# A helical minibinder on a DUF2993 domain

The binder covered a surface of helices, strands and loops on a DUF2993 domain-containing protein from Cyanobacteriota. Leucine, isoleucine and phenylalanine lined much of it, with charged residues around the rim. All structures and binding effects here, however plausible, were computed rather than measured.

Target: MKRESSRFSQQAINRIAEIAIASQLKQDVDLSVNIAATLKQLAKGQIDAIVILIERLVLSRNLKTEAFQLDIGAVTVKPLSALKGQIKLLHPSQGKLSVVINENDLTTALNQAIAQNSPQLNQITSPVRCSLVNNTITIQLKPNPLSDETESIVLMALPPSEQKSKQGIVWQHSLSSHPSSQQSNPSWASDVIASLDRLLNLKDFEQKGLFLTVQEIQIADGKLRLNADAFIQEFPPD

Starting binder, with three helices and 67 residues: EDDEFERVLEEFARLLRFFFRDDRREFRRRFERIRREAPPSGRSSRMFEGLYALVDLLLRLVVPPRR

Folding the sequences together gives this model.
């Protein structure tokens, strides 16, 4: 006995999407794709929604993510444009990107970035350790690995209103020691922060025609959660 | 009705098995060649084109375009 046809076709469309993405990611990930569209809608270039969930996706610069989710609203693709190697939309579409990064994977990726970007610092200091708690990133290292002395910096993401117009995360340095402290940031801080900024650059998520604006950064319980609005208009030919 | 949809989906799935981690340009070339050589009927052809457009869109959204 055949099942309800719309449910069967929906499952097949989702499976086709998953196979296509998985074949191009070249990674062993947990992938789930949900396409809200019938074949009749697709024949007209109409899609009501796209949800892509990827677990354990490794981004550029070896940044492992715990979760990557892209939600796109209604899309209408001009059918003839796709045959010409273009994706042109009848109307701009909106969506959301959500990324979750745990502190161990952030620590690993940051140490690799420091080794690439600041090799002299990497030879002098211990590896860094990141802690993701209470809306902060705390980055700690030993300036002399043979000493038991540690130094740290505390970073807070700027308020969401200040993130909306930027493709990257902007950090506010918190001098969380005593108010009477004369301590400036440690000498290693600028190199480490620069590596962090490159690591969390939204251009690694951005495609031609997909524009991302940071909406919110939540840091708690050993995780960094980045939420961005997405705007889609068209993609040029390959 | 349901048989037409299933046939279109099965044919498109067969196309995907030639998709050997090539980039989007190579996928498009293979799809275009196969479609020209064995086009489906008129309604099925539009469904095929819709599936291709969906796949092309998804790859542009998720797979980075350059190194």
């Amino acid at each position: 006995m055949k099942r309800e046809s719309s449910r069967f076709s929906q499952q097949a469309i989702n499976r086709i999407a998953e196979i296509a993405i998985a074949s191009q990611l070249k990674q062993d990930v947990d992938l789930s794709v949900n396409i809200a569209a019938t074949l009749k809608q697709l024949a007209k270039g109409q899609i009501d929604a796209i949800v892509i969930l990827i677990e354990r996706l490794v981004l550029s610069r070896n940044l492992k993510t715990e979760a990557f989710q892209l939600d796109i609203g209604a899309v209408t693709v001009k059918p003839l444009s796709a045959l010409k190697g273009q994706i042109k939309l009848l109307h701009p579409s909106q969506g959301k990107l959500s990324v979750v990064i745990n502190e161990n994977d952030l620590t690993t990726a940051l140490n690799q970035a420091i080794a690439q970007n600041s090799p002299q610092l990497n030879q002098i200091t211990s590896p860094v350790r990141c802690s993701l708690v209470n809306n902060t990133i705390t980055i700690q290292l030993k300036p002399n690995p043979l000493s038991d002395e540690t130094e740290s910096i505390v970073l807070m993401a700027l308020p969401p209103s200040e993130q909306k117009s930027k493709q990257g995360i902007v950090w506010q340095h918190s001098l969380s020691s005593h108010p009477s402290s004369q301590q400036s940031n440690p000498s290693w801080a600028s190199d480490v922060i620069a590596s962090l900024d490159r690591l969390l650059n939204l251009k690694d998520f951005e495609q031609k025609g997909l524009f991302l604006t940071v909406q919110e950064i939540q840091i708690a319980d050993g995780k960094l959660r980045l939420n961005a609005d997405a705007f889609i208009q068209e993609f040029p030919p390959d | 009705e349901d048989d037409e949809f299933e046939r279109v989906l099965e044919e498109f799935a067969r196309l995907l098995r030639f998709f050997f981690r090539d980039d989007r340009r190579e996928f498009r070339r293979r799809f275009e060649r196969i479609r020209r050589e064995a086009p489906p009927s008129g309604r099925s052809s539009r469904m095929f084109e819709g599936l291709y457009a969906l796949v092309d869109l998804l790859l542009r959204l998720v797979v980075p375009p350059r190194r």

Each step was compared with the parent, the best design so far. Swapped residues belong to the binder, and the residues they touch to the target.

## The rim and the hydrophobic center

Step 1 combined F5E and P65L. Phe5, in helix 1, had rested on the target's Leu39 and Lys40, while Pro65, ending helix 3, had grazed Gln207. The pair was predicted to come out ahead of the starting design and became the parent. Glu5 hydrogen-bonded to Ser9, and Leu65 reached Leu25, Leu57 and Phe68. Either the polar bond or the added nonpolar burial could have helped.

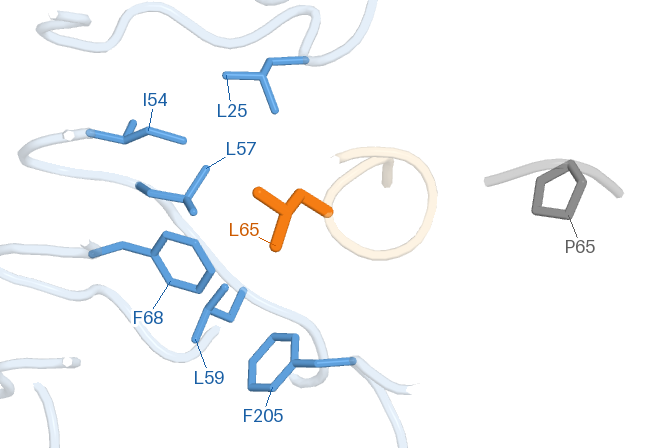
P65L near target Leu25, Leu57 and Phe68, with the old binder laid onto the new pose, the old side chain gray, the new one orange and target residues blue. The close-ups each come from a single predicted structure, whose polar contacts are dashed; only those that persist from model to model count as bonds in the text.

Step 2 made R25H and L51R. Arg25 had hydrogen-bonded to the backbone of target Asp238, and Leu51 had lain against Leu39. Predicted affinity worsened sharply. No reliable bound arrangement emerged, so one can only suspect the cost of placing a charge against leucine.

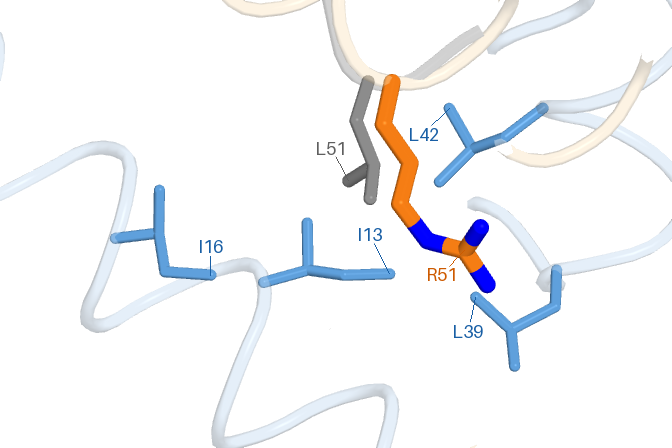
L51R with target Ile13, Ile16, Leu39 and Leu42.

Step 3 joined R17K, E32M and L58R. Arg17 had touched target Ile19, Glu32 had skimmed Leu83, and Leu58 had nestled among Ala17, Ile21, Ile35 and Ile50. The computed effect on binding was strongly unfavorable. Lys17 lost contact and Met32 met Leu83. Arg58 kept the leucine's neighbors and added Ile52, probably burying a charge with nothing to compensate it.

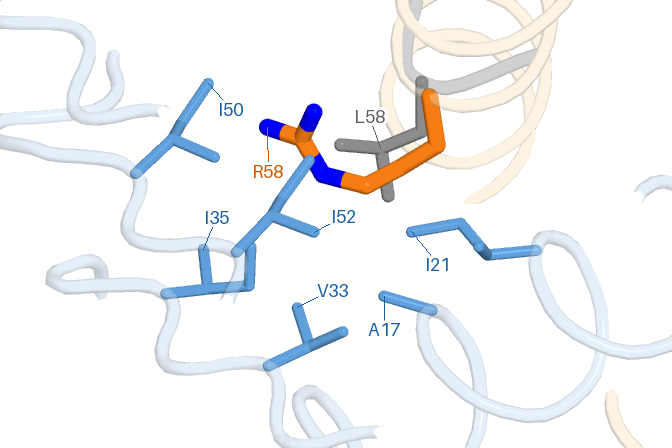
L58R among target Ala17, Ile21, Ile35, Ile50 and Ile52.

Step 4 paired F19V with D56E. Phe19 had made no lasting contact, and Asp56 had leaned on target Ile87. The variant was expected to outperform the parent, and both swaps were carried forward. Val19 met Ala20, while Glu56 stayed on Ile87, near the like-charged Asp238. The gain may have been indirect: binder Asp22 formed a salt bridge with Lys26, and binder Arg28 bonded to the Leu83 backbone.

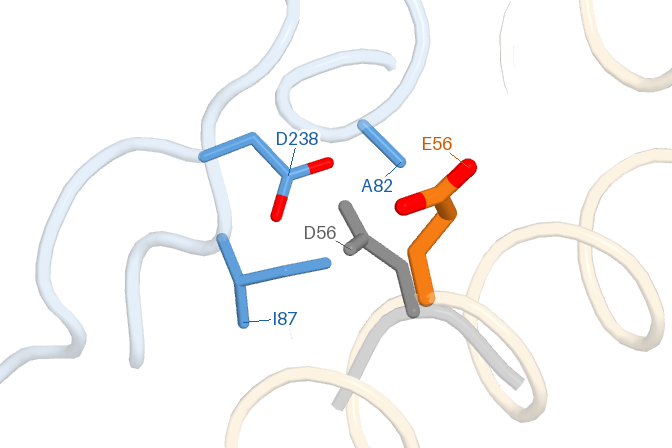
D56E beside target Ala82, Ile87 and Asp238.

Step 5 introduced L51F and L54M, replacing leucines that had touched target Leu39 and the Ile35–Leu42 pair, respectively. Modelled affinity fell. Both new side chains reached further, to Ile13 and Ile16 among others, but binder Asp2 and Glu5 lost contacts with Ser5 and Ser9. The extra bulk may have displaced helix 1.

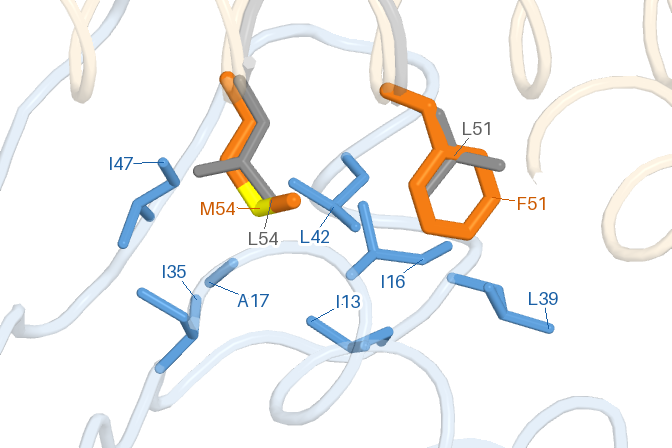
L54M and L51F with target Ile13, Ile16, Ile35, Leu39 and Leu42.

Step 6 brought L9Y, L54N and V63L. Leu9 had covered target Ser9, Ala12 and Leu39, Leu54 had touched Ile35 and Leu42, and Val63 had brushed Gln207. The predicted effect was unfavorable. Tyr9 retained only Leu39, Leu63 scarcely reached Asp238, and Asn54 bonded to the Leu42 backbone but left Ile35. Helix 1 again lost its serine contacts, and the new bond apparently could not offset the lost packing.

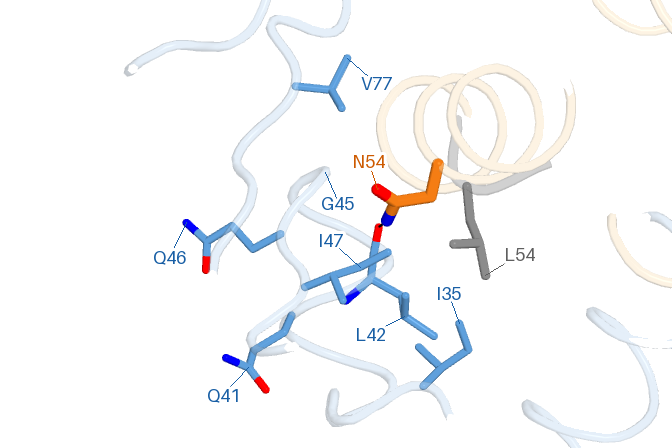
L54N near target Ile35, Leu42, Gly45 and Ile47.

## Around the target's Leu83, Phe235 and Lys26

Step 7 made E32S and Y52K, at residues that had only grazed target Leu83 and Ala82, respectively. It was computed to fall far behind the parent. Neither replacement held a contact, and the binder's salt bridges to Lys26 and Asp238 disappeared. Such light original contacts hardly explained so large a loss; the tyrosine may have supported the binder's own fold.

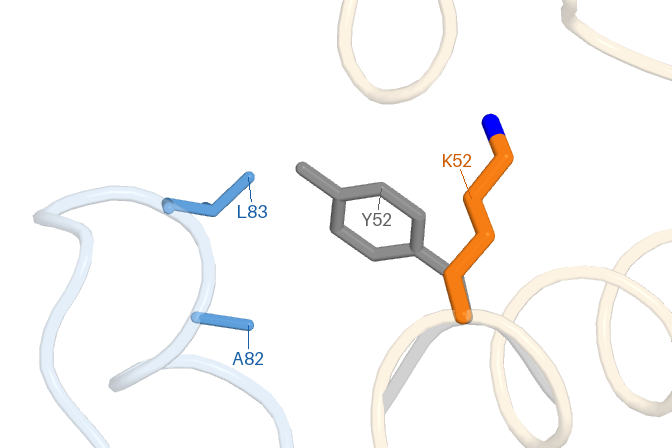
Y52K beside target Ala82 and Leu83.

Step 8 combined E6L, Y52M and L61K. Glu6 had touched target Phe8, Tyr52 had skimmed Ala82, and Leu61 had sat against Leu70 and Phe235. Predicted affinity dropped steeply. Leu6 kept Phe8, and Met52 made no stable contact. Lys61 left Leu70 for Ile232 and the Lys208 backbone, still touching Phe235. A charge in this nonpolar site and the removal of Tyr52 were both plausible causes.

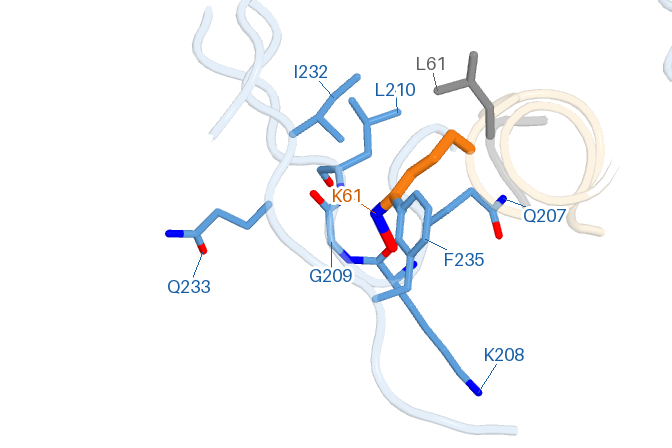
L61K with target Lys208, Ile232 and Phe235.

Step 9 paired D22M with R28H. Asp22, in a binder loop, had formed the salt bridge to target Lys26, and Arg28 had bonded to the Leu83 backbone. The modelled effect on binding was adverse. Met22 found no partner and His28 barely reached Leu83, so the loss of these polar links probably mattered.

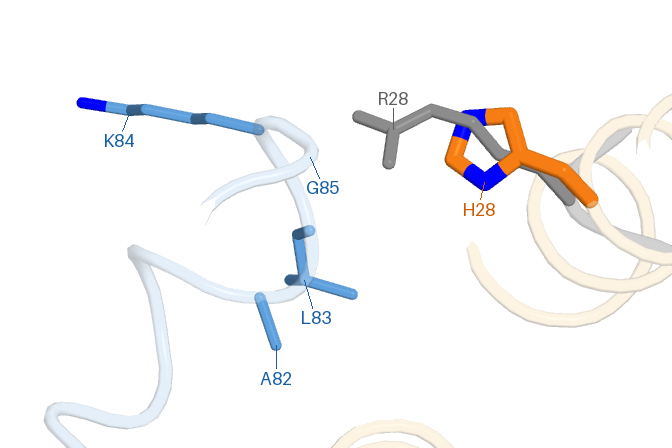
R28H near target Leu83, Lys84 and Gly85.

Step 10 made R46I, G50L and L57Y in helix 3. Arg46 had touched target Ala43, Gly50 had lain lightly by Leu42 and Ala43, and Leu57 had contacted Ile87 and Phe235. The design was predicted to trail the parent by a wide margin. Ile46 added Leu83, Leu50 pressed on Leu42 and Gly45, and Tyr57 exchanged Ile87 for Pro236. Helix 1 shed contacts, suggesting that larger side chains had wedged the binder out of position.

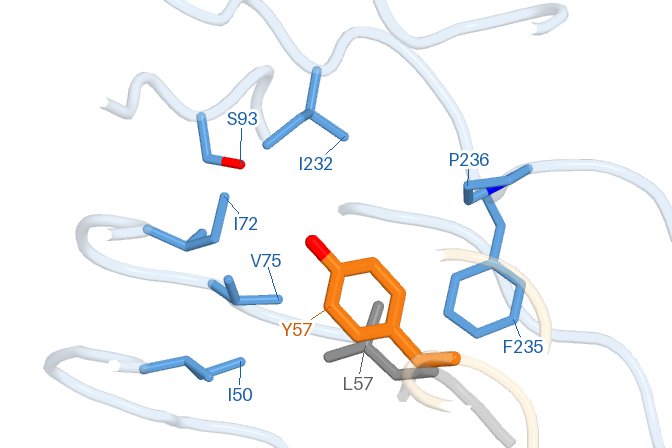
L57Y with target Ile72, Val75, Phe235 and Pro236.

Step 11 introduced D22E and R35K, at the salt bridge to target Lys26 and at a contact with Leu83. Expected affinity declined. Lys35 kept Leu83, but Glu22 hardly touched Lys26, and binder Arg28 lost its backbone bond. The bridge seemed to depend on side-chain length as well as charge.

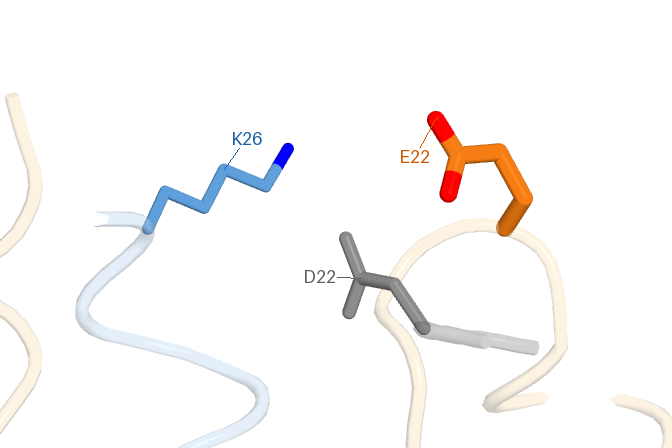
D22E beside target Lys26, with the old binder laid onto the new pose.

## Along helix 3

Step 12 joined L59E and L65I. Leu59 had rested on target Ala20 and Gln24, and Leu65 on Leu25, Leu57, Phe68 and Phe205. The computed effect was unfavorable. Glu59 gave up Ala20 and Ile65 gave up Phe205. Both swaps thinned the nonpolar packing, a likely reason for the decline.

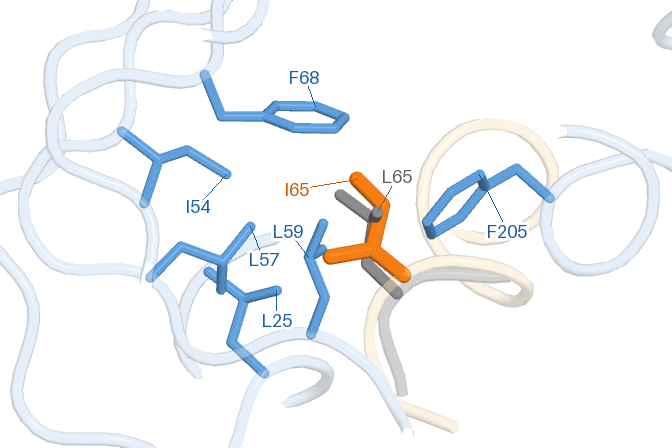
L65I among target Leu25, Leu57, Phe68 and Phe205.

Step 13 made E49P and L61M. Glu49 had held no stable contact, while Leu61 had touched target Leu70 and Phe235. The pair was predicted to finish far behind the parent. Pro49 grazed Pro79, and Met61 shifted to Ile50 and Ile72. Proline lacks the amide hydrogen that a helix needs, so it may have distorted helix 3.

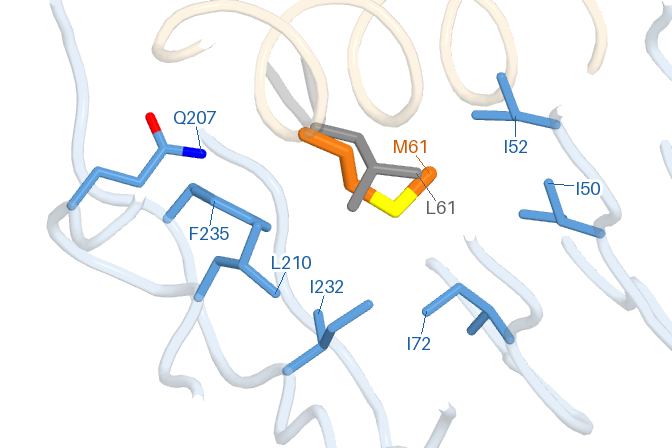
L61M with target Ile50, Ile72 and Phe235.

Step 14 combined F20I, L61M and V62F. Phe20 had brushed target Ile19 and Ser23, Leu61 had touched Leu70 and Phe235, and Val62 had met Ile21 and Gln24. Predicted affinity improved, and this design became the parent. Ile20 settled on Ile19, and Phe62 added Ile52. Met61 kept the leucine's partners, gaining Ile72 and a backbone hydrogen bond to Gln207. Fuller packing probably helped, though no single swap could be credited. Methionine's fit here pointed to proline as the trouble in step 13.

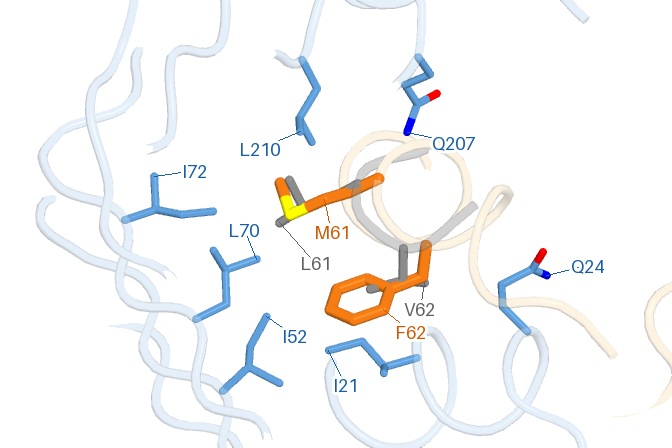
L61M and V62F with target Ile21, Gln24, Ile52, Leu70, Ile72 and Gln207.

Step 15 paired R28Y with P64A. Arg28 had by then formed a salt bridge with target Asp238, and Pro64 had lain on Phe205 and Gln207. The modelled effect on binding was negative. Tyr28 bonded to the Leu83 backbone instead, Ala64 kept only Phe205, and binder Asp22 lost Lys26. The missing salt bridges may have outweighed the new bond.

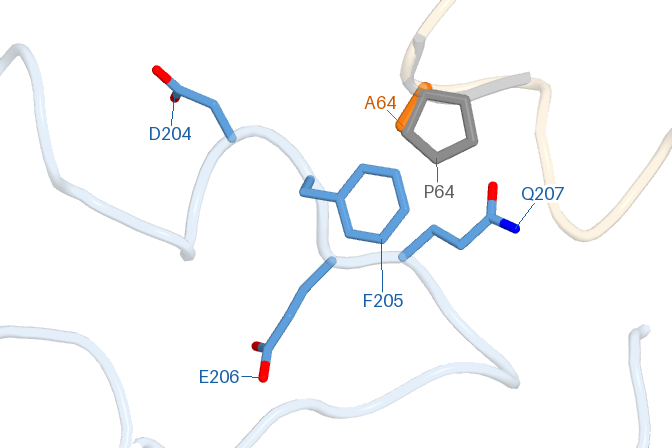
P64A near target Phe205 and Gln207.

Step 16 made S44I, M47Y and L57R. Ser44 had lacked a regular partner, Met47 had touched target Leu39, and Leu57 had contacted Ile87 and Phe235. The variant was expected to rank far below the parent. It had no dependable pose, leaving charge at a nonpolar site as just one possible cause.

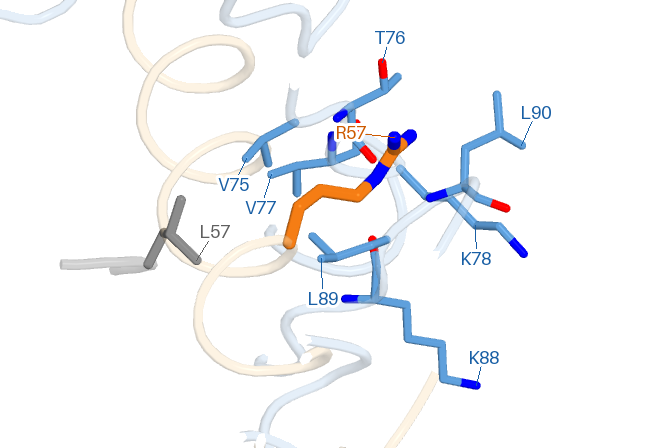
L57R near target Val75, Val77 and Leu89, with the variant laid onto the earlier design's pose.

## The interface as a whole

The best design came from step 14 and carried F5E, F19V, F20I, D56E, L61M, V62F and P65L. Its interface was confidently modelled, and its predicted binding was far better than the starting design's.

Final binder: EDDEEERVLEEFARLLRFVIRDDRREFRRRFERIRREAPPSGRSSRMFEGLYALVELLLRMFVPLRR

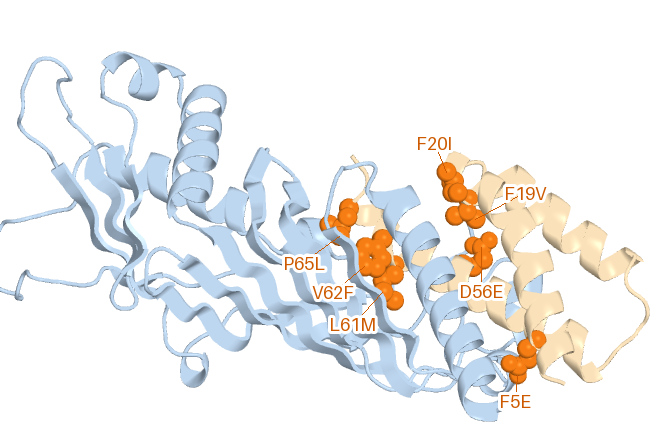
The whole final complex, with the target pale blue, the binder pale orange and side chains that differ from the start as orange spheres.

The predictions favored a nonpolar helix 3 face fitted closely to the target. That meant leucines at binder positions 51, 54 and 57–59, methionine at 61 against target Leu70, Ile72 and Phe235, phenylalanine at 62 against Ile21 and Ile52, and leucine at 65 against Leu25, Phe68 and Phe205. Helix 1 contributed Leu9, Phe12 and Leu16 on the target's first helical stretch and Leu39. At the rim, the preferred designs set binder Glu5 by Ser9, Asp22 by Lys26 and Arg28 by Asp238.

Because swaps came in groups, the cautions remained inferences. The predictions disfavored charges at binder positions 51, 57–59 and 61, extra bulk around 50–57, proline in the middle of helix 3, and replacing Tyr52.